# An antibody Fv against the OmpA-like domain of BMEII0036

An arginine stands out on a loop of this target, beside a helix with exposed hydrophobic side chains. The target is the OmpA-like domain of BMEII0036, a putative outer membrane lipoprotein of the type IV secretion system of Brucella melitensis biotype 1.

Target sequence: WPARPPKQTVNVYFPQDVTVFRPTSAQINQLHTLLWPVPKHINVRGLTDNSCPPPGDTQVARVRALAIYNWLINQGVPASRITISYAPVKDYASNAPLSPGRVLNRRVDIEILRK

Starting Fv: VH: QVQLVQSGAEVKKPGASVKVSCKASGYDFTIARTHWVRQAPGQGLEWMGYIFPLADLTKYNEKFKGKATMTSDTSASTAYMELSSLRSDDTAVYYCARARIFDNFFMDYWGQGTTVTVSS VL: DIVMTQSPSTLSASVGDRVTITCKASQSIDSYLAWYQQKPGKAPKLLISDASKLQSGVPSRFSGSGSGTEFTLTISSLQPDDFATYFCQQTYTDKGTFGQGTKLEIK

Backbone model:
Amino acid sequence: WPARPPKQTVNVYFPQDVTVFRPTSAQINQLHTLLWPVPKHINVRGLTDNSCPPPGDTQVARVRALAIYNWLINQGVPASRITISYAPVKDYASNAPLSPGRVLNRRVDIEILRK
Amino acid sequence: QVQLVQSGAEVKKPGASVKVSCKASGYDFTIARTHWVRQAPGQGLEWMGYIFPLADLTKYNEKFKGKATMTSDTSASTAYMELSSLRSDDTAVYYCARARIFDNFFMDYWGQGTTVTVSS
Amino acid sequence: DIVMTQSPSTLSASVGDRVTITCKASQSIDSYLAWYQQKPGKAPKLLISDASKLQSGVPSRFSGSGSGTEFTLTISSLQPDDFATYFCQQTYTDKGTFGQGTKLEIK
């Protein structure tokens, strides 16, 4: 059987003005596949679109991260295995600053660690 | 038991200000949004904005920016809304309402309403 | 901004009638819609969340349906206690947008 990668990241995107996690059936299936057996650790990171976001954007990222955290708890993931953070997103795929037009910033990254 | 209790009716003259309070009990005030909704006499419901203490976030309907100021005292589990430069068309019932952080923004518990009357 | 439009504005009906109130959204809001009942001098009361989820303590004669841009509230057999004003609210975003209301009057 192919071994699972030691680290996997799922990007969860939120529409503008939405801070509730509304997973599609495909997202639920993807996450259930990754959450069982329960990972060693899960990092939940709320993101914004630049290094100097407008006031309130960091707080919105926090609420989105909390929504994902709550969903994971309801799926039976122990709280002791989850770390929550929220910080400006830095996209280092190029030397350019993260573009404001990259809607990728309204997201929560679920980083799953298997060891 | 979830409850929102608002301050009493106010009668004001044009140009004055008023501060309405909404005291929450029976839940963690900080992990919910407290919305403000107005209803002019014989009219429908109009959303004014909310305060969300956990996120230190206040959001206003653009129509009420500069008119309304929403604050809270988390130690007292109380939300406040201040209306400035009152005019007769600010006469309305003002409601506070709770929306839980993890629900789809519907308002499951409402205060009893505070009538603000602005008359010369 | 999402605009919510209710019809009819006023509905006259008799006890025992089946009534339907319609709410339209200016864009798709999936199933994220709430219905409220308001009696004179009282705060609104949540009846239905998420288009069709009946709230605890709300009589089973109330039901909601719809998705996308069109939603209905149905009262299967109207009772005297049901004469009130009904509001829909989009719950897709945090901006709390309400329809203009439908007044249900006794015929």

All structures and outcomes here come from computing and comparing predicted complexes, not from measurement. Binder residues carry H: or L: for the heavy or light chain, and target residues have no prefix. Numbering is sequential along each chain.

At the start, the backbones of L:T91 and L:Y92 hydrogen-bond to that arginine, R22. On the same loop, H:R33 hydrogen-bonds to T19, and D17 forms salt bridges with H:K59 and L:K95. H:F52, H:L54 and H:F102 rest against the helix.

## CDR-H2 and CDR-H3 across the helix and loop

Mutant 1 is H:L57Y + H:F105L. H:L57 only grazes G56 and V60, while H:F105 lies against V20. The pair is predicted to boost binding and becomes the running best. The tyrosine covers Q59, V60 and V63, and the leucine stays on V20. L:D94 gains hydrogen bonds to T19, while H:N104 loses its bond to R22. Broader coverage of the helix and a better-seated loop may both contribute.

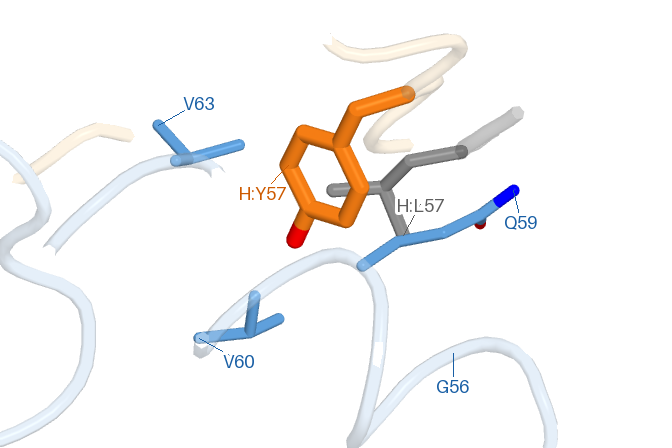
H:L57Y beside G56, Q59, V60 and V63, with the old side chain gray, the new one orange and target residues blue. Dashes in these pictures mark polar contacts in a single prediction; only those that persist from model to model count as bonds in the text.

Mutant 2, H:Y57L + H:D103G, replaces that tyrosine and an aspartate that brushes V20. It ranks lower than the running best. The leucine reaches Q59 and V63 but not V60, and the glycine remains marginal. Reduced helix coverage or a floppier CDR-H3 could be responsible.

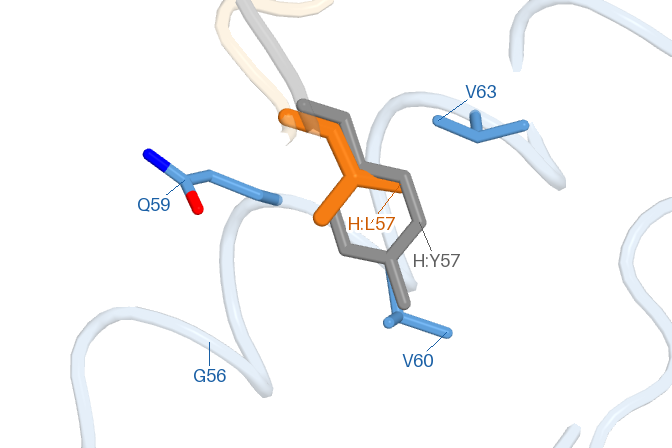
H:Y57L with G56, Q59, V60 and V63.

Mutant 3 combines H:F102W + H:L105F + L:D94L. H:F102 sits on L66 and N70, H:L105 on V20, and L:D94 hydrogen-bonds to T19 and the D17 backbone. Predicted binding is far weaker. The complex cannot be modelled with confidence, so new contacts are unknown. Larger rings may crowd the site, and leucine lacks the aspartate's hydrogen-bonding side chain.

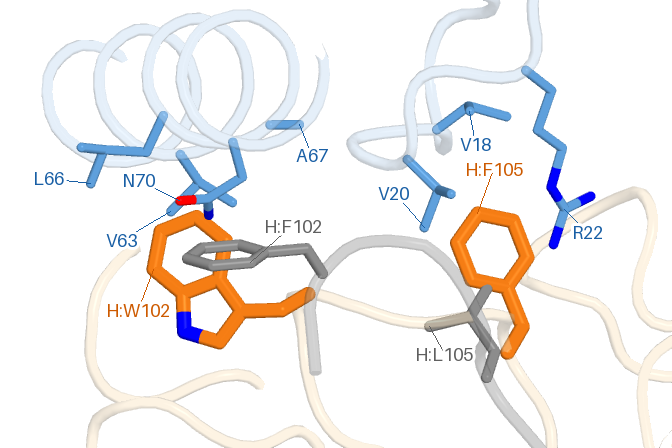
H:F102W + H:L105F among V18, V20, R22, V63, L66, A67 and N70.

In mutant 4, H:A32L + H:Y57L + H:L105K, the alanine has no lasting target contact, the tyrosine lies along the helix and the leucine meets V20. This design ranks far lower, and its placement is uncertain. A charge beside hydrophobic V20 is a plausible liability, though the other substitutions may share the blame.

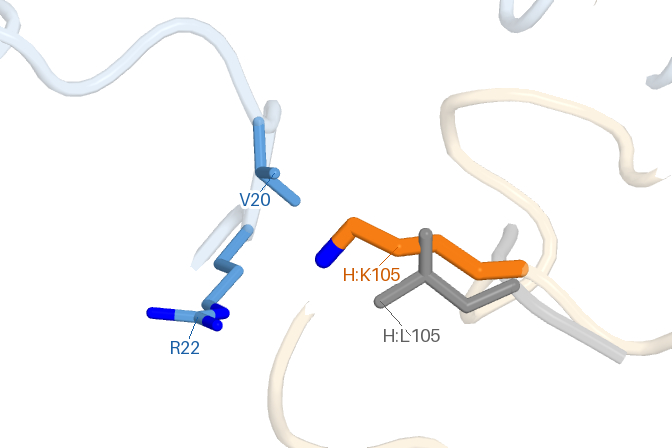
H:L105K near V20 and R22, with the old binder overlaid on the new pose.

Mutant 5 is H:A55H + H:D56Y + L:T93N. H:A55 nestles against R62 and V63, H:D56 has a backbone hydrogen bond with Q59, and L:T93 touches D17 and V18. The set is predicted to diminish binding. Histidine hydrogen-bonds to R62, but H:L54 loses its own bond there, the tyrosine only skims Q59, and the asparagine keeps D17 without V18. The CDR-H2 turn may fit too closely for these larger side chains.

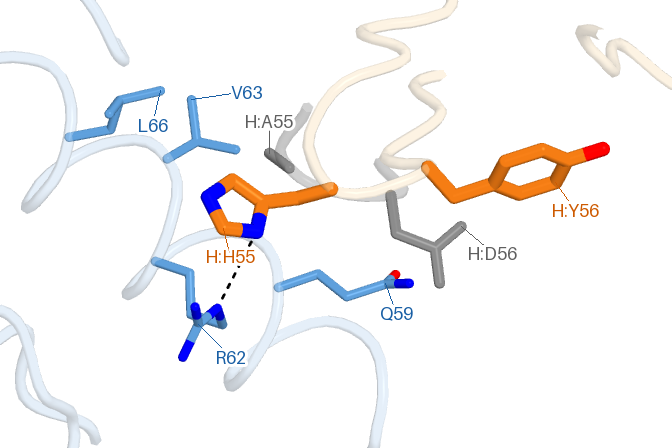
H:A55H + H:D56Y facing Q59, R62, V63 and L66.

## The D17 edge and the start of the helix

Mutant 6 makes the single substitution L:K95H, at a lysine that forms a salt bridge with D17. The ranking is essentially unchanged, and the running best stays. Histidine hardly reaches D17, while H:N104 regains its bond to R22 and H:F102 trades L66 for N74. The salt bridge appears dispensable, perhaps because water competes for such charges.

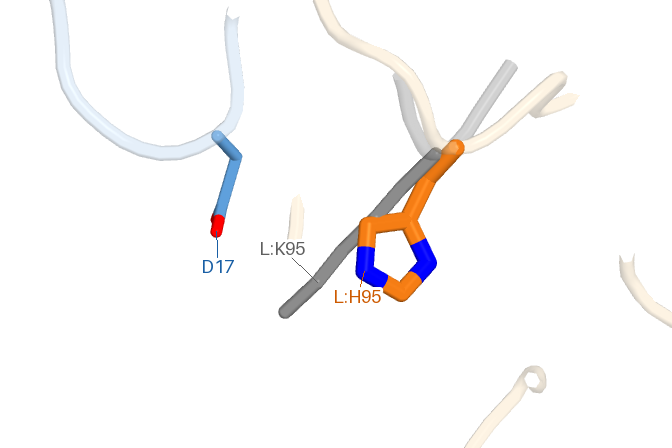
L:K95H next to D17.

Mutant 7, H:Y57I + H:L105W, changes the tyrosine on Q59, V60 and V63 and the leucine on V20. It is predicted to bind far more weakly. No reliable arrangement of the complex emerges. Tryptophan may be too large beside V20, and branched isoleucine may be a poor replacement for a flat ring.

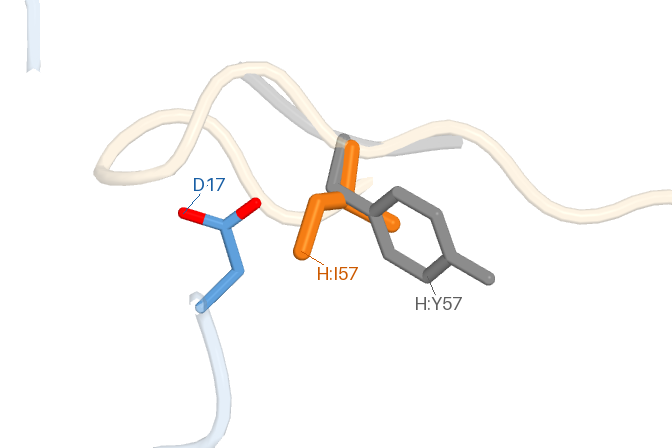
H:Y57I with D17, the old binder superimposed on the new pose.

Mutant 8 is H:I31L + H:Y57L + H:D108A. Of the old residues, only the tyrosine holds a steady contact, on the helix. The mutant ranks lower. This time leucine keeps Q59, V60 and V63, so lost reach cannot be the whole explanation. The backbone bond to R62 moves from H:L54 to H:A55, and H:D56 loses its bond to Q59, suggesting that CDR-H2 settles less favorably.

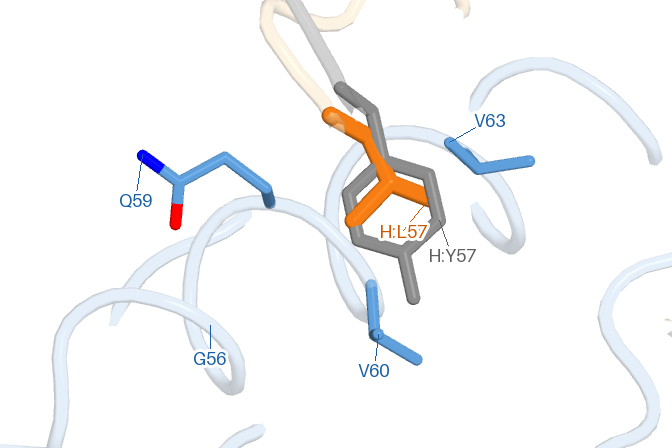
H:Y57L against G56, Q59, V60 and V63.

Mutant 9, H:P53T + H:D108A + L:K95R, alters two residues without stable target contacts and the lysine paired with D17. Predicted binding holds about level, and nothing is carried forward. Arginine touches D17 without a salt bridge, and H:L54 loses its backbone bond to R62. Again the charge pair seems to matter little.

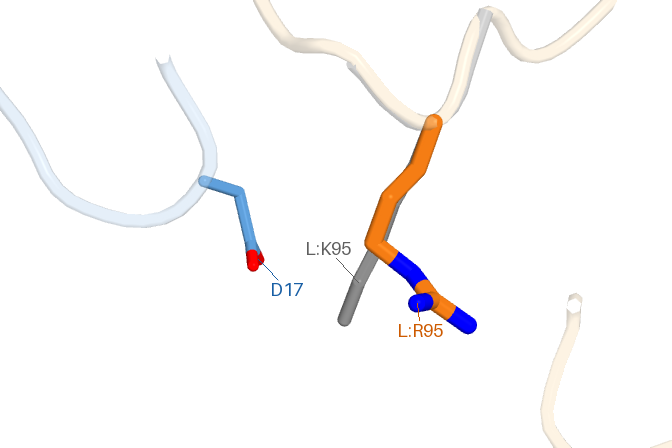
L:K95R alongside D17.

## CDR-H3 and the neighboring loops

Mutant 10 carries only H:I101D, at an isoleucine with no persistent target contact. It is predicted to bind more tightly and becomes the running best. The aspartate makes no steady contact either, and H:L54 loosens on L66, so the contacts do not explain the gain. An effect on the shape or solvation of CDR-H3 is possible.

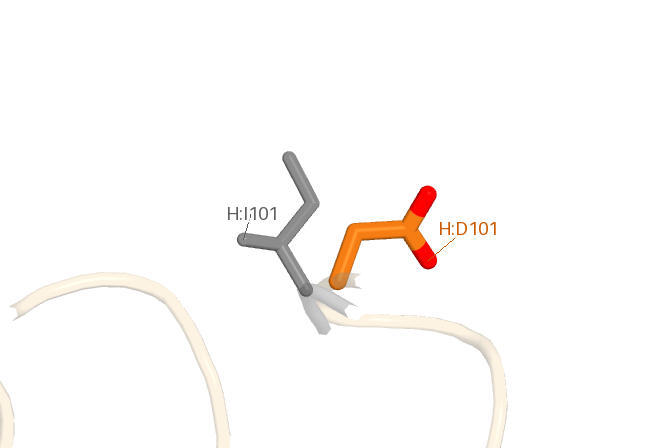
H:I101D, with no target residue near enough to draw.

Mutant 11 is H:Y50S + L:T93R. The tyrosine lightly touches T19, and the threonine rests on D17 and V18. Together the substitutions are predicted to diminish binding. Serine has no stable partner, arginine lies on P15 and V18, and L:D94 loses its backbone pairing with D17. Although H:K59 gains a bond to the D17 backbone, the long arginine may unsettle CDR-L3.

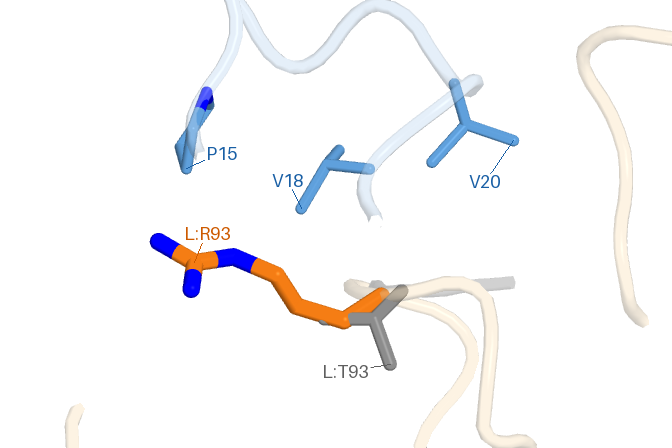
L:T93R near P15, V18 and V20, with the old binder overlaid on the new pose.

In mutant 12, H:D56N + H:D103V, the first aspartate has a backbone bond with Q59 and the second skims V20 and F21. The result ranks about even with the running best and is not kept. The asparagine just brushes Q59, as the valine does V20 and N70. Neither appears to add a useful interaction.

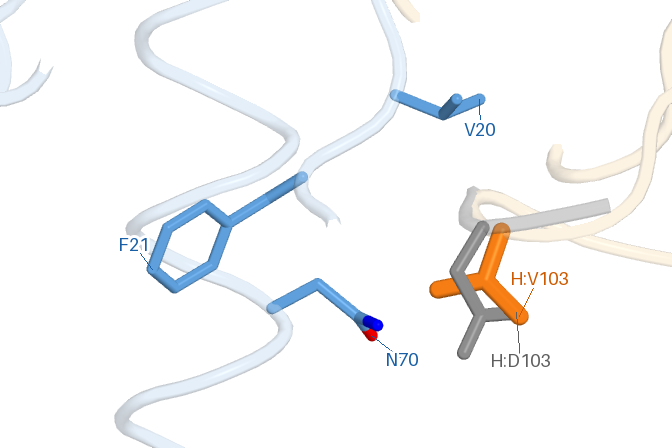
H:D103V with V20, F21 and N70.

Mutant 13 combines H:I31K + H:D103N + L:Y92L. H:I31 has no regular partner, H:D103 grazes V20 and F21, and L:Y92 touches P15 while its backbone bonds to R22. Predicted binding hardly moves, so the running best stands. Asparagine hydrogen-bonds to the F21 backbone, lysine finds no steady contact, and leucine keeps R22 but gives up P15. Gains and losses may cancel.

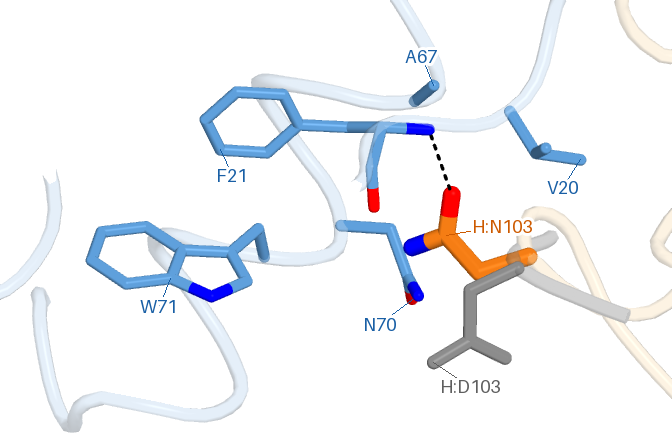
H:D103N among V20, F21, A67, N70 and W71.

Mutant 14, H:I31K + H:L54F + H:D103N, repeats two of those substitutions and replaces a leucine that now scarcely reaches L66. It ranks higher and becomes the running best. Phenylalanine lies against L66, while H:N103 fits against F21 and A67 and hydrogen-bonds to their backbones. H:K31 still lacks a steady partner. The amide linking loop to helix and the ring on L66 plausibly work together. Because mutant 13 also changes L:Y92, the comparison does not isolate the phenylalanine.

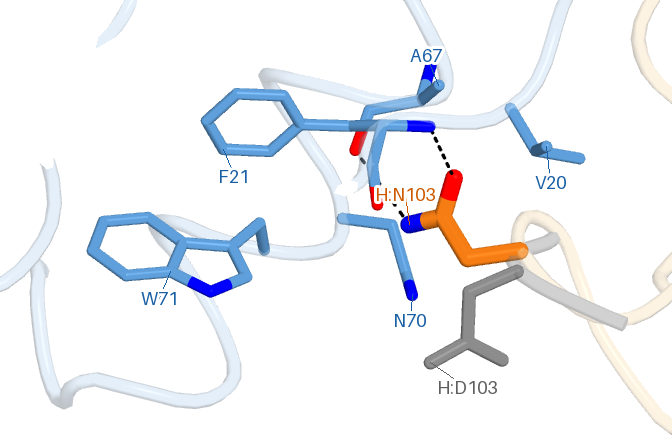
H:D103N shown with V20, F21, A67, N70 and W71.

## CDR-L3 and the patch around V63

Mutant 15 is H:Y57L + L:T93D, at the tyrosine spanning Q59, V60 and V63 and the threonine touching D17. It is predicted to bind more weakly. Leucine misses V60, and the aspartate leaves D17 for faint contacts with V18 and V20. H:N103 gains bonds to R22 but loses its packing against F21. Repulsion from D17 may add to the cost of removing the ring.

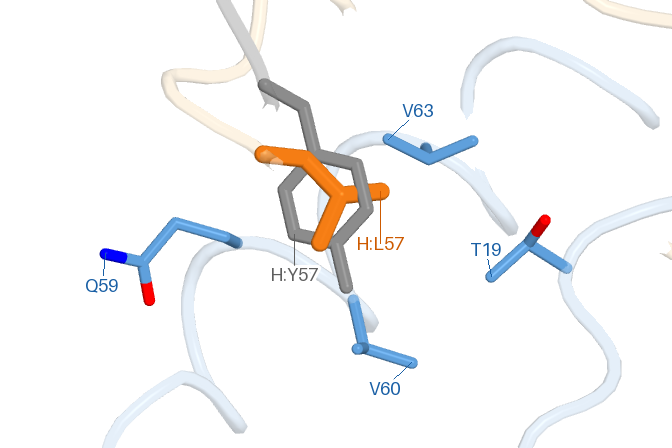
H:Y57L with T19, Q59, V60 and V63.

Mutant 16 brings H:F52V + L:S31D + L:K95S. H:F52 rests on V63, L:S31 has no lasting contact, and L:K95 pairs with D17. The design ranks slightly higher and is carried forward. Valine keeps V63, and neither new light-chain residue steadily engages the target. H:K31 now lies on L66 and Y69, and H:R33 adds a bond to the T19 backbone. The smaller valine may let the heavy chain settle closer, though its share of this small gain is unknown.

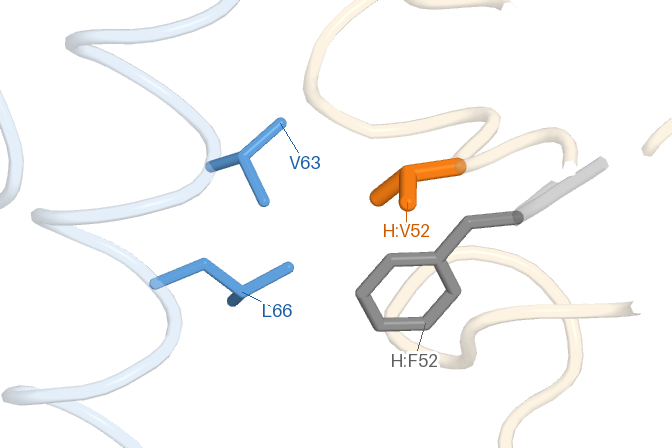
H:F52V beside V63 and L66.

Mutant 17 is H:D101E + L:Y92E. The aspartate grazes N74, and the tyrosine bonds to R22 through its backbone. The pair is predicted to diminish binding sharply. Yet L:E92 keeps that bond and adds a salt bridge to R22, and H:E101 gains a backbone bond with N70. Meanwhile H:F102 slides from V63 and L66 toward I73 and N74, and H:A55 leaves V63. The displaced hydrophobic packing probably outweighs the new polar contacts.

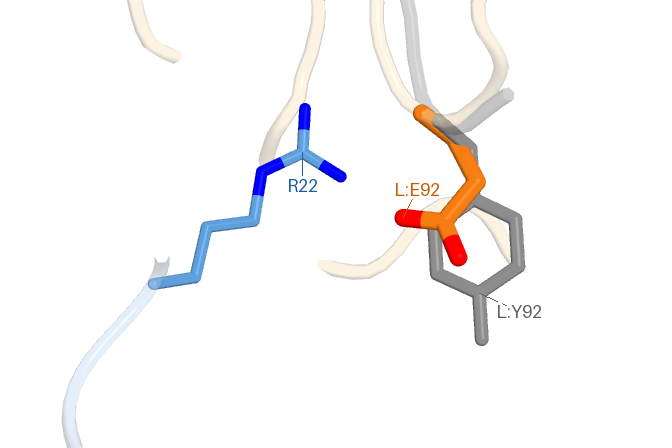
L:Y92E next to R22.

## The whole interface

The overall best is mutant 16, which ranks far higher than the start and has a confidently predicted interface. It carries H:I31K + H:F52V + H:L54F + H:L57Y + H:I101D + H:D103N + H:F105L + L:S31D + L:K95S.

Final Fv: VH: QVQLVQSGAEVKKPGASVKVSCKASGYDFTKARTHWVRQAPGQGLEWMGYIVPFADYTKYNEKFKGKATMTSDTSASTAYMELSSLRSDDTAVYYCARARDFNNLFMDYWGQGTTVTVSS VL: DIVMTQSPSTLSASVGDRVTITCKASQSIDDYLAWYQQKPGKAPKLLISDASKLQSGVPSRFSGSGSGTEFTLTISSLQPDDFATYFCQQTYTDSGTFGQGTKLEIK

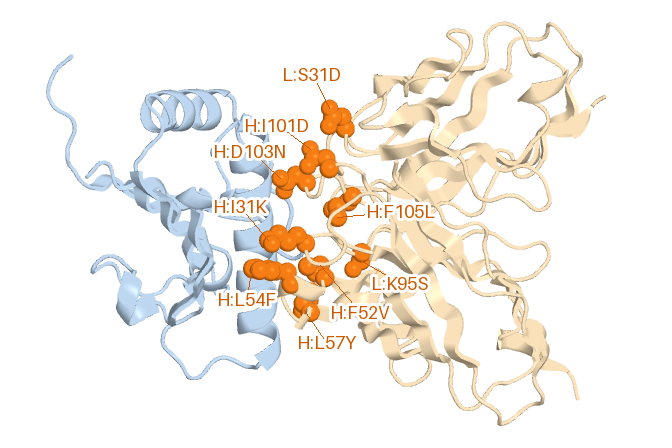
The final complex, with the target pale blue, the binder pale orange and side chains that differ from the start as orange spheres.

On the helix, the predictions favor broad, largely aromatic coverage: H:Y57 over Q59, V60 and V63, H:F54 on L66 and the nearby strand residue I84, and H:F102 across V63, L66, A67 and N70. Small H:V52 and H:A55 fill in around V63, and H:K31 reaches L66 and Y69. Every mutant that removes H:Y57 ranks lower, although each carries other substitutions too.

On the loop, they favor hydrogen bonds and modest side chains. H:R33 and L:D94 hold T19, L:T93 touches D17, and the backbones of L:T91 and L:Y92 hold R22 with L:Y32 alongside. Leucine at H:105 suits V20, and asparagine at H:103 can bridge the F21 and A67 backbones. Aspartate at H:101 is the only gain traced to a single substitution, and its cause is unclear.

Salt bridges appear less valuable: the one from L:K95 to D17 can go, and a new one to R22 does not rescue its mutant. With the caution that these substitutions appear only in combinations, the predictions argue against bulk or charge at H:105, large residues at H:55 and H:56, replacing L:T93 or L:D94, and changes that draw H:F102 off both V63 and L66.